# Substitutions in a minibinder against a DUF6950 domain-containing protein

The target was a DUF6950 domain-containing protein from Alphaproteobacteria.

Target sequence: MTINRDIPALLHWIAAHRFQPHSWGRGGCCVSYALGGVHAQTGIDHLADLPVWSTRAEALAVARQLGGLTVALDARLVPIAPALAQRGDIAGLADRAFGVRLMIVEGELLSGPGELRQERLPRSAMVRAWSALPAGEPASE

Starting binder sequence: QDYEKMFNKEGLKIYRIFTRLISTGDKDEKIFDEALNMYLKYEKGFTKEAVKVLDDLIDEFFDMYFA

Here is the predicted structure of the unmutated complex.
């Protein structure tokens, strides 16, 4: 199946969250931001089968139940080399309690929730990546 | 210490478990997860300041764990 990324929907998602500060919960955390970007692009809602969380402790407990956030992402998405990550893919950066924190690849920059507004980092900060496209799809250009 | 005054009864129990794990270098994830489960159960009754301290202790536990 050849999935076309809905890039206008992705850009709308990123823009809608540009000034939204990080908050723990399904509306403002790095997981919901990144997987919301996947949902916007593909229509696939990877959050649909996960427990609800509204605090950092609840988010951590969910992650630990799943074997860690990296393991949870590996189970749902296709891991790819960071060098192959394209606009709309998920970047993983090191995080002490969760193992990774998530951002959306925008090209040479990564975007994700920050303390006051959307944070941007160079793509070289990612240490892991996952394709936004479903399993069995090649990474698209 | 001043942190102990920030907590109600349940918060103080959780605080003491986390600080003991950190100070003794104890990497027992079962004890950590039990304290985390108590935290989940009671955190809606904690002040924002108490939650901040406990979240910082969780980070310190993982710093110690991976040191």
């Amino acid at each position: 199946m050849t999935i076309n990324r809905d890039i206008p929907a992705l850009l709308h998602w990123i823009a809608a969250h540009r000034f939204q500060p990080h908050s723990w919960g399904r509306g403002g955390c790095c997981v919901s931001y990144a997987l919301g970007g996947v949902h916007a692009q593909t229509g696939i809602d990877h959050l649909a089968d996960l427990p609800v969380w509204s605090t950092r402790a609840e988010a951590l407990a969910v992650a630990r139940q799943l074997g860690g956030l990296t393991v949870a992402l590996d189970a749902r998405l296709v891991p790819i080399a960071p060098a192959l990550a394209q606009r709309g893919d998920i970047a993983g950066l090191a995080d002490r309690a969760f193992g990774v924190r998530l951002m959306i690849v925008e090209g040479e920059l990564l975007s994700g929730p920050g303390e006051l507004r959307q944070e941007r980092l160079p793509r070289s900060a990612m240490v892991r990546a996952w394709s936004a496209l479903p399993a069995g799809e090649p990474a698209s250009e | 210490q001043d942190y102990e005054k920030m907590f109600n009864k349940e918060g103080l129990k959780i605080y003491r478990i986390f600080t003991r794990l950190i100070s003794t270098g104890d990497k027992d994830e079962k004890i950590f997860d039990e304290a985390l489960n108590m935290y989940l159960k009671y955190e809606k009754g904690f002040t924002k300041e108490a939650v901040k301290v406990l979240d910082d202790l969780i980070d310190e536990f993982f710093d110690m764990y991976f040191a």

All structures and effects on binding were computed rather than measured, with each outcome reflecting how a predicted interface was rated.

## Helices 3 and 4 opposite the target's arginines

The substitution p.Asp63Gln, in binder helix 4, was predicted to be strongly deleterious relative to the starting design, which served as the incumbent (the best design so far). Asp63 had formed a salt bridge with Arg96 in a target loop, whereas the mutant could not be placed reliably on the target. Glutamine can form hydrogen bonds but carries no charge, which suggested that the negative charge mattered here.

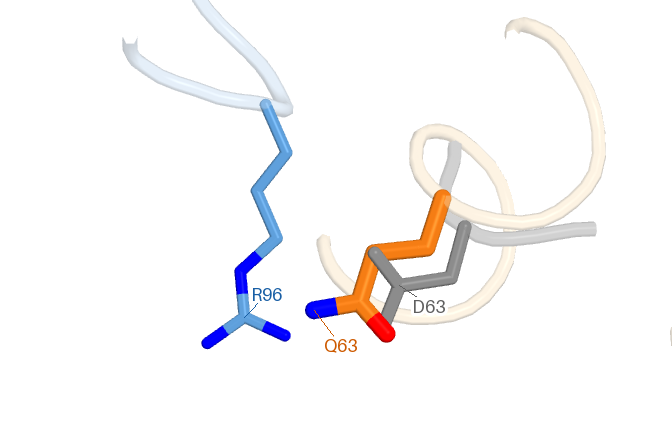
The p.Asp63Gln mutant is laid onto the incumbent's pose, with the old side chain in gray, the new one in orange and target Arg96 in blue. Here and below, any dashes link polar atoms that lie close in one sampled model; the text counts only contacts that most of the models share.

One helical turn earlier, p.Asp59Trp was computed to be highly unfavorable. Asp59 had paired with target Arg56 while resting against target Arg96, linking a helix and a loop of the target. No dependable binding geometry emerged with tryptophan, whose large, uncharged indole could not have preserved the ion pair.

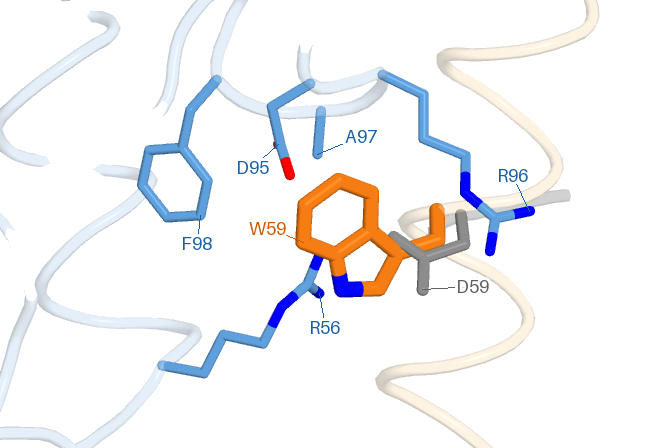
The p.Asp59Trp mutant is superimposed on the incumbent near target Arg56, Arg96 and Ala97.

In helix 3, p.Phe32Trp was strongly disfavored by the calculation. The ring of Phe32 had lain against Arg64 of the target helix, a common arrangement for an aromatic residue and an arginine. The mutant's position on the target was uncertain. Aromatic character alone thus appeared insufficient, perhaps because the larger ring system fitted the site poorly.

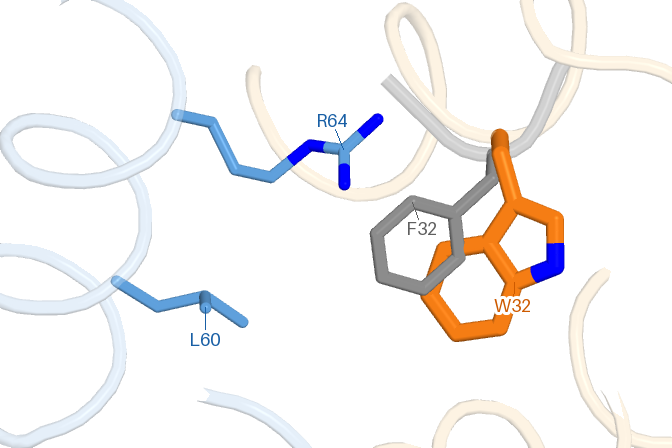
An overlay on the incumbent's pose shows p.Phe32Trp with target Leu60 and Arg64.

At the adjacent position, p.Asp33Tyr was predicted to be markedly deleterious. Asp33 had made a salt bridge to target Arg64, and the tyrosine mutant yielded no well-defined complex. Tyrosine can stack on a guanidinium group, but that possibility apparently did not make up for the missing carboxylate.

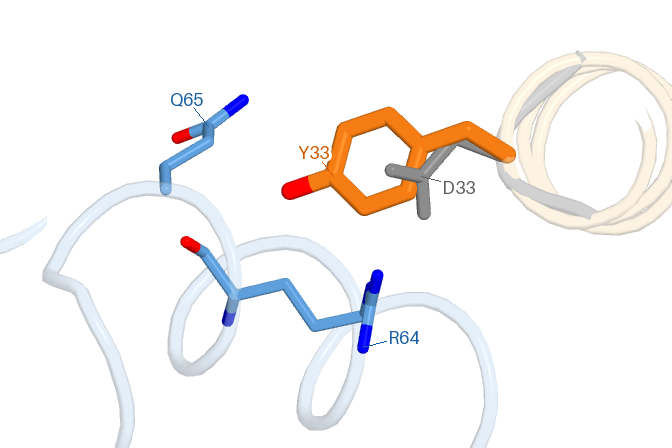
Target Arg64 and Gln65 are drawn beside p.Asp33Tyr, with the mutant laid onto the incumbent.

The calculation heavily disfavored p.Phe32Ser. A small polar side chain replaced the ring that had covered target Arg64, and the binding mode became unclear. Taken with the tryptophan mutant, this suggested that position 32 needed a nonpolar surface close to phenylalanine in size and shape.

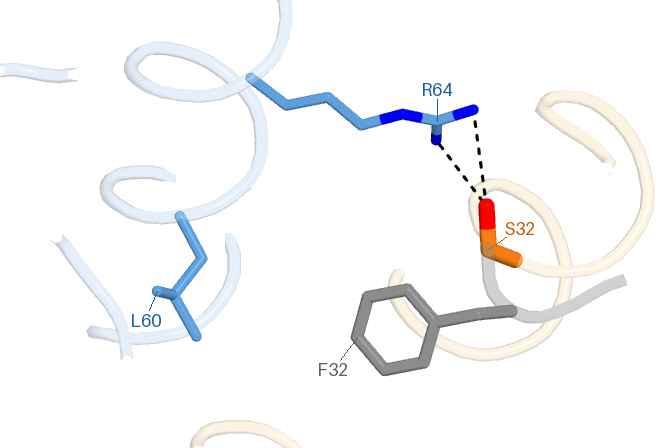
The p.Phe32Ser substitution is shown with target Leu60 and Arg64.

Back in helix 4, p.Asp59Val was computed to be very unfavorable. Valine could not reproduce the aspartate's salt bridge to target Arg56, and no trustworthy arrangement of the chains was obtained. Because valine is compact, excess bulk could not be a shared explanation for this result and that of tryptophan at the same site.

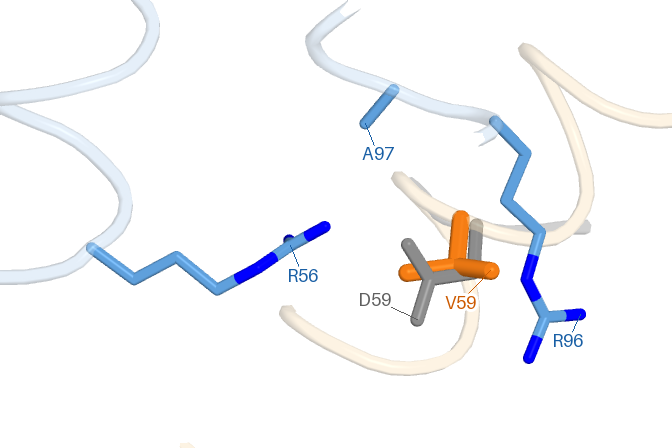
The p.Asp59Val mutant is overlaid on the incumbent beside target Arg56, Arg96 and Ala97.

The helix 4 substitution p.Phe62Val was predicted to be severely deleterious. Phe62 had rested on Arg96 and Ala97 of the target loop, while the mutant had no reliably modelled interface. The shorter valine may have failed to reach the loop, and its β-branched side chain is also less suited to a helix.

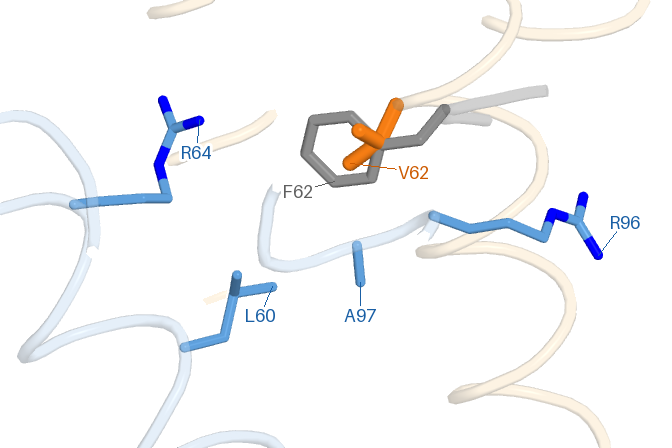
The p.Phe62Val substitution is shown among target Leu60, Arg64, Arg96 and Ala97.

The p.Asp59Leu mutant was disfavored by a wide margin. Its placement was unresolved, in contrast to the defined position of Asp59 beside target Arg56 and Arg96. Leucine suits helices well, so the simplest reading of the tryptophan, valine and leucine results was that each removed a needed negative charge from a basic patch.

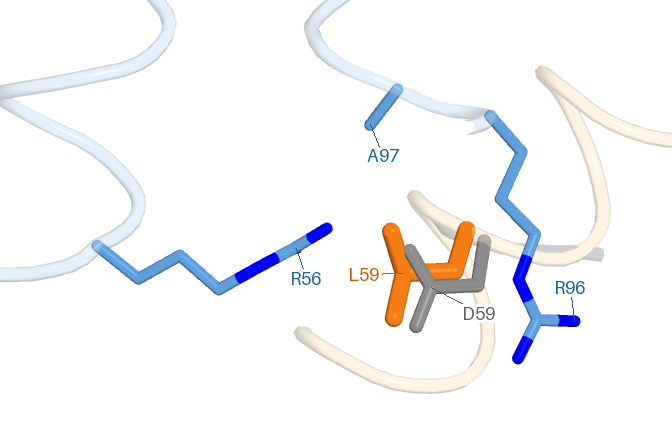
Superimposed on the incumbent, p.Asp59Leu is shown with target Arg56, Arg96 and Ala97.

Earlier in helix 4, p.Asp55Val was computed to be strongly unfavorable. Asp55 had lain against target Arg56 and shared a hydrogen bond with it involving the backbone. The mutant gave no credible docked arrangement, possibly because the valine side chain offered neither a charge nor a hydrogen-bond acceptor. The starting design remained the incumbent.

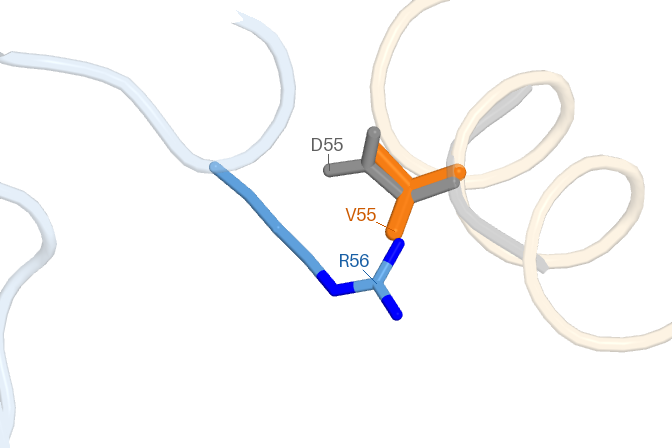
The p.Asp55Val mutant is laid onto the incumbent's pose next to target Arg56.

## Helix 4 outside the contact surface

The substitution p.Glu60Leu was predicted to be beneficial and was carried forward. Neither the glutamate nor the leucine at binder position 60 made a persistent contact with the target, so the contacts did not explain the gain. An indirect effect on the packing or stability of helix 4 was possible.

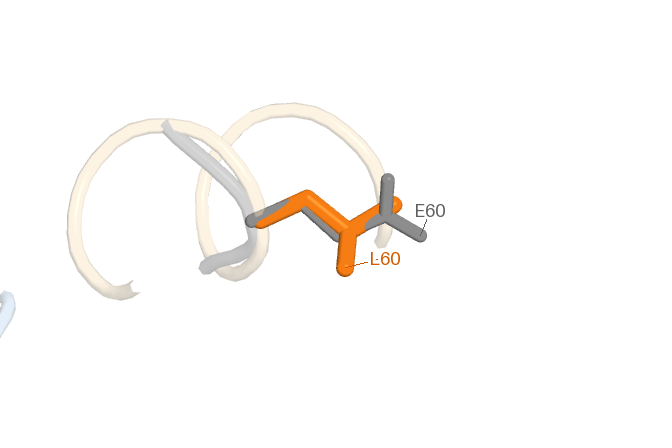
The p.Glu60Leu substitution is shown, with no target residue near enough to be drawn.

## The surface around target Arg56, Ala57 and Glu58

On that background, p.Leu40Val in helix 3 was favored by the calculation. Leu40 had touched target Ala57, Glu58 and Ala61. Valine retained Ala57 and Glu58 but no longer reached Ala61, and elsewhere binder Asp33 gained packing against target Arg64. The shorter side chain may have let helix 3 settle more comfortably along the target helix. The incumbent now carried both p.Glu60Leu and p.Leu40Val.

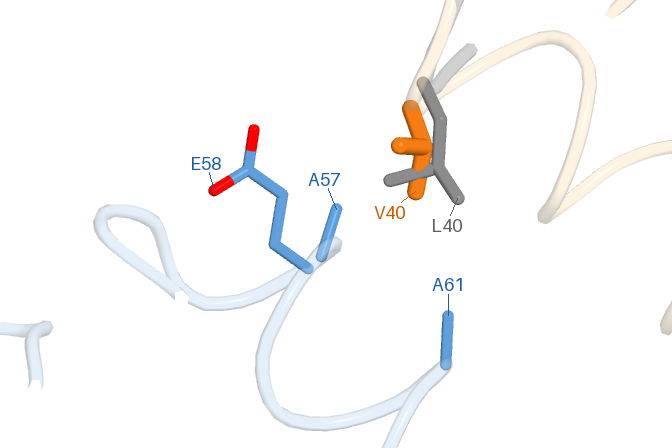
The p.Leu40Val substitution is shown opposite target Ala57, Glu58 and Ala61.

In helix 4, p.Asp55Tyr was predicted to be highly deleterious. In this incumbent, Asp55 formed a salt bridge with target Arg56 in addition to its packing and backbone hydrogen bond. The tyrosine mutant could not be positioned with any certainty, consistent with a need for the carboxylate that valine had also lacked.

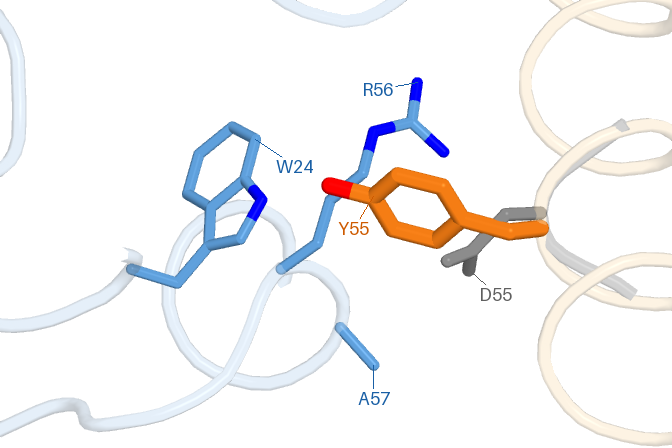
An overlay on the incumbent shows p.Asp55Tyr with target Trp24, Arg56 and Ala57.

At the same position, p.Asp55Trp was computed to be far less favorable than the incumbent. Tryptophan lay across target Arg56, Ala57 and Leu60, but the salt bridge and hydrogen bond to Arg56 were gone. Broader packing seemingly could not replace those polar interactions, an interpretation that also fitted the valine and tyrosine mutants. Asp55 was retained.

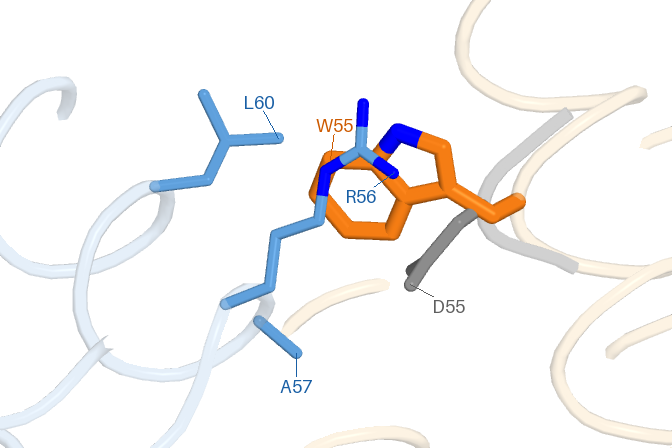
The p.Asp55Trp substitution is shown with target Arg56, Ala57 and Leu60.

The helix 3 substitution p.Tyr39Leu was predicted to be neutral and was not adopted. Leucine sat against target Ala57, as tyrosine had. An alanine side chain offers only a methyl group, so a moderately large hydrophobic partner probably sufficed, with little need for the ring or its hydroxyl.

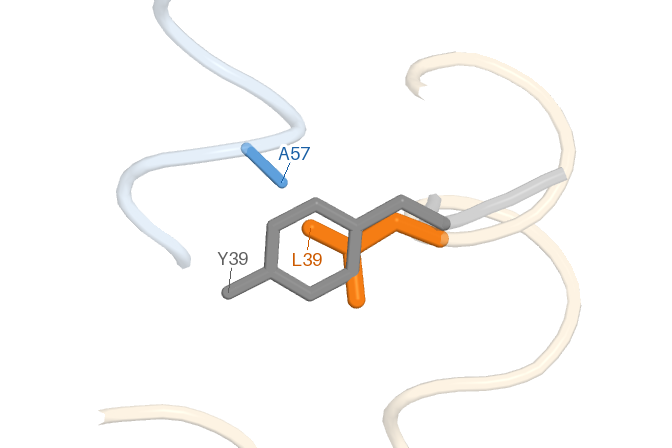
Target Ala57 is drawn beside the p.Tyr39Leu substitution.

## The binder's C terminus and the target loop

Near the end of helix 4, p.Phe66Asn was computed to be favorable and became part of the incumbent. In the preceding incumbent, Phe66 had leaned on target Arg96. Asparagine only grazed that residue, and binder Phe62 also lost its contact with Arg96. These losses did not themselves account for the improvement, although a small polar residue may have been easier to accommodate at the edge of the interface.

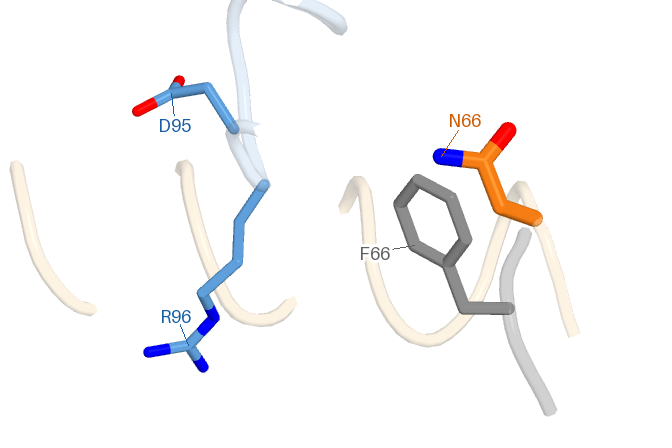
The p.Phe66Asn substitution is shown near target Asp95 and Arg96.

## The contact face of helix 3 and the neighboring helix 2

In the middle of helix 3, p.Leu36Trp was strongly disfavored, and leucine was kept. Leu36 had nestled against target Ala57, Leu60 and Ala61, a nonpolar patch on one face of the target helix. With tryptophan, the calculation did not settle on a convincing complex. The indole was probably too large for the space between the helices.

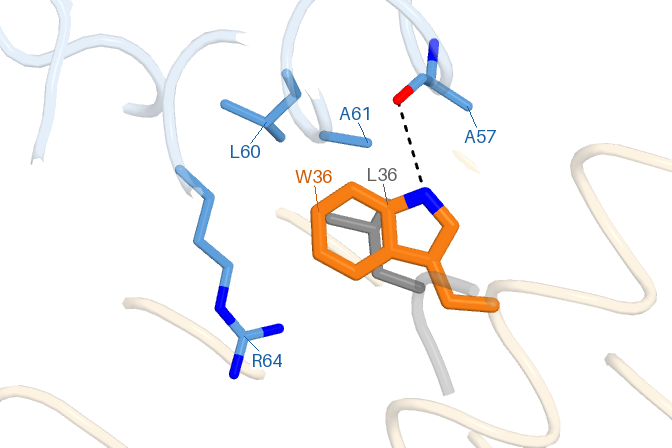
The p.Leu36Trp substitution is shown with target Ala57, Leu60, Ala61 and Arg64.

Toward the start of helix 3, p.Glu29Asp was predicted to be neutral, leaving the incumbent unchanged. Both glutamate and aspartate formed a salt bridge with target Arg64. The long, flexible arginine presumably accommodated an acid that was shorter by one methylene group.

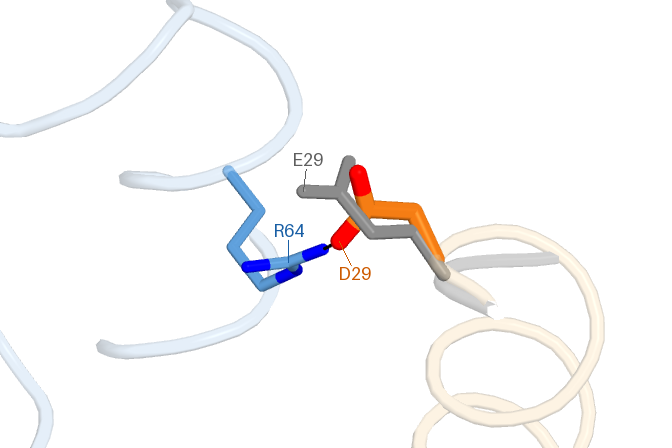
The p.Glu29Asp substitution is shown beside target Arg64.

In helix 2, p.Phe18Leu was neither favored nor disfavored to any clear degree, and it was not carried forward. Neither side chain consistently touched the target. Binder Ile58 lost its packing against target Leu60 in this mutant, which hinted that a small rearrangement there could be tolerated.

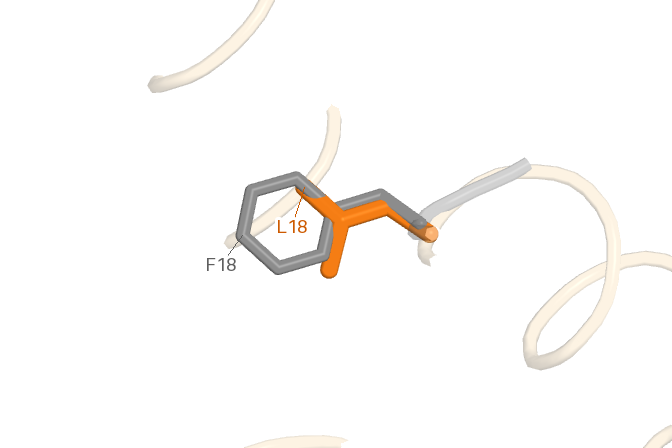
The p.Phe18Leu substitution is shown, with no target residue within drawing distance.

## The interface as a whole

The best design combined p.Leu40Val, p.Glu60Leu and p.Phe66Asn. It was computed to be far more favorable than the starting design, and its interface was predicted with confidence.

Final binder sequence: QDYEKMFNKEGLKIYRIFTRLISTGDKDEKIFDEALNMYVKYEKGFTKEAVKVLDDLIDLFFDMYNA

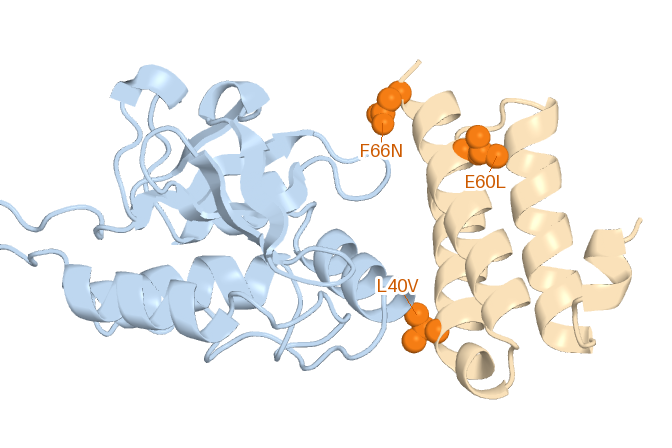
The final complex is shown with the target in pale blue, the binder in pale orange and the side chains that differ from the start as orange spheres.

The predictions favored, above all, acidic binder residues opposite the target's arginines. Asp55 and Asp59 paired with target Arg56, Asp63 with target Arg96, and Glu29 and Asp33 with target Arg64. Every uncharged replacement tried at binder positions 33, 55, 59 and 63 was strongly disfavored, whereas either acid served at position 29. In the final model, binder Lys44 also formed a salt bridge with target Glu58, and binder Glu43 hydrogen-bonded to target Thr55 while lying near the like charge of Glu58. Neither of those binder positions was varied.

At the packing positions, the predictions favored side chains of matched size. These were Phe32 against target Arg64, Leu36 on the patch of target Ala57, Leu60 and Ala61, and Phe62 against target Ala97. Valine was preferred to leucine at binder position 40, and tyrosine or leucine served at position 39. Outside this central surface, leucine at binder position 60 and asparagine at position 66 were favored for reasons the contacts left open.

By these predictions, the changes to avoid were trading an arginine-paired acid for an uncharged residue, even one that packed more broadly, enlarging binder position 32 or 36 to tryptophan, and replacing Phe32 or Phe62 with a small side chain.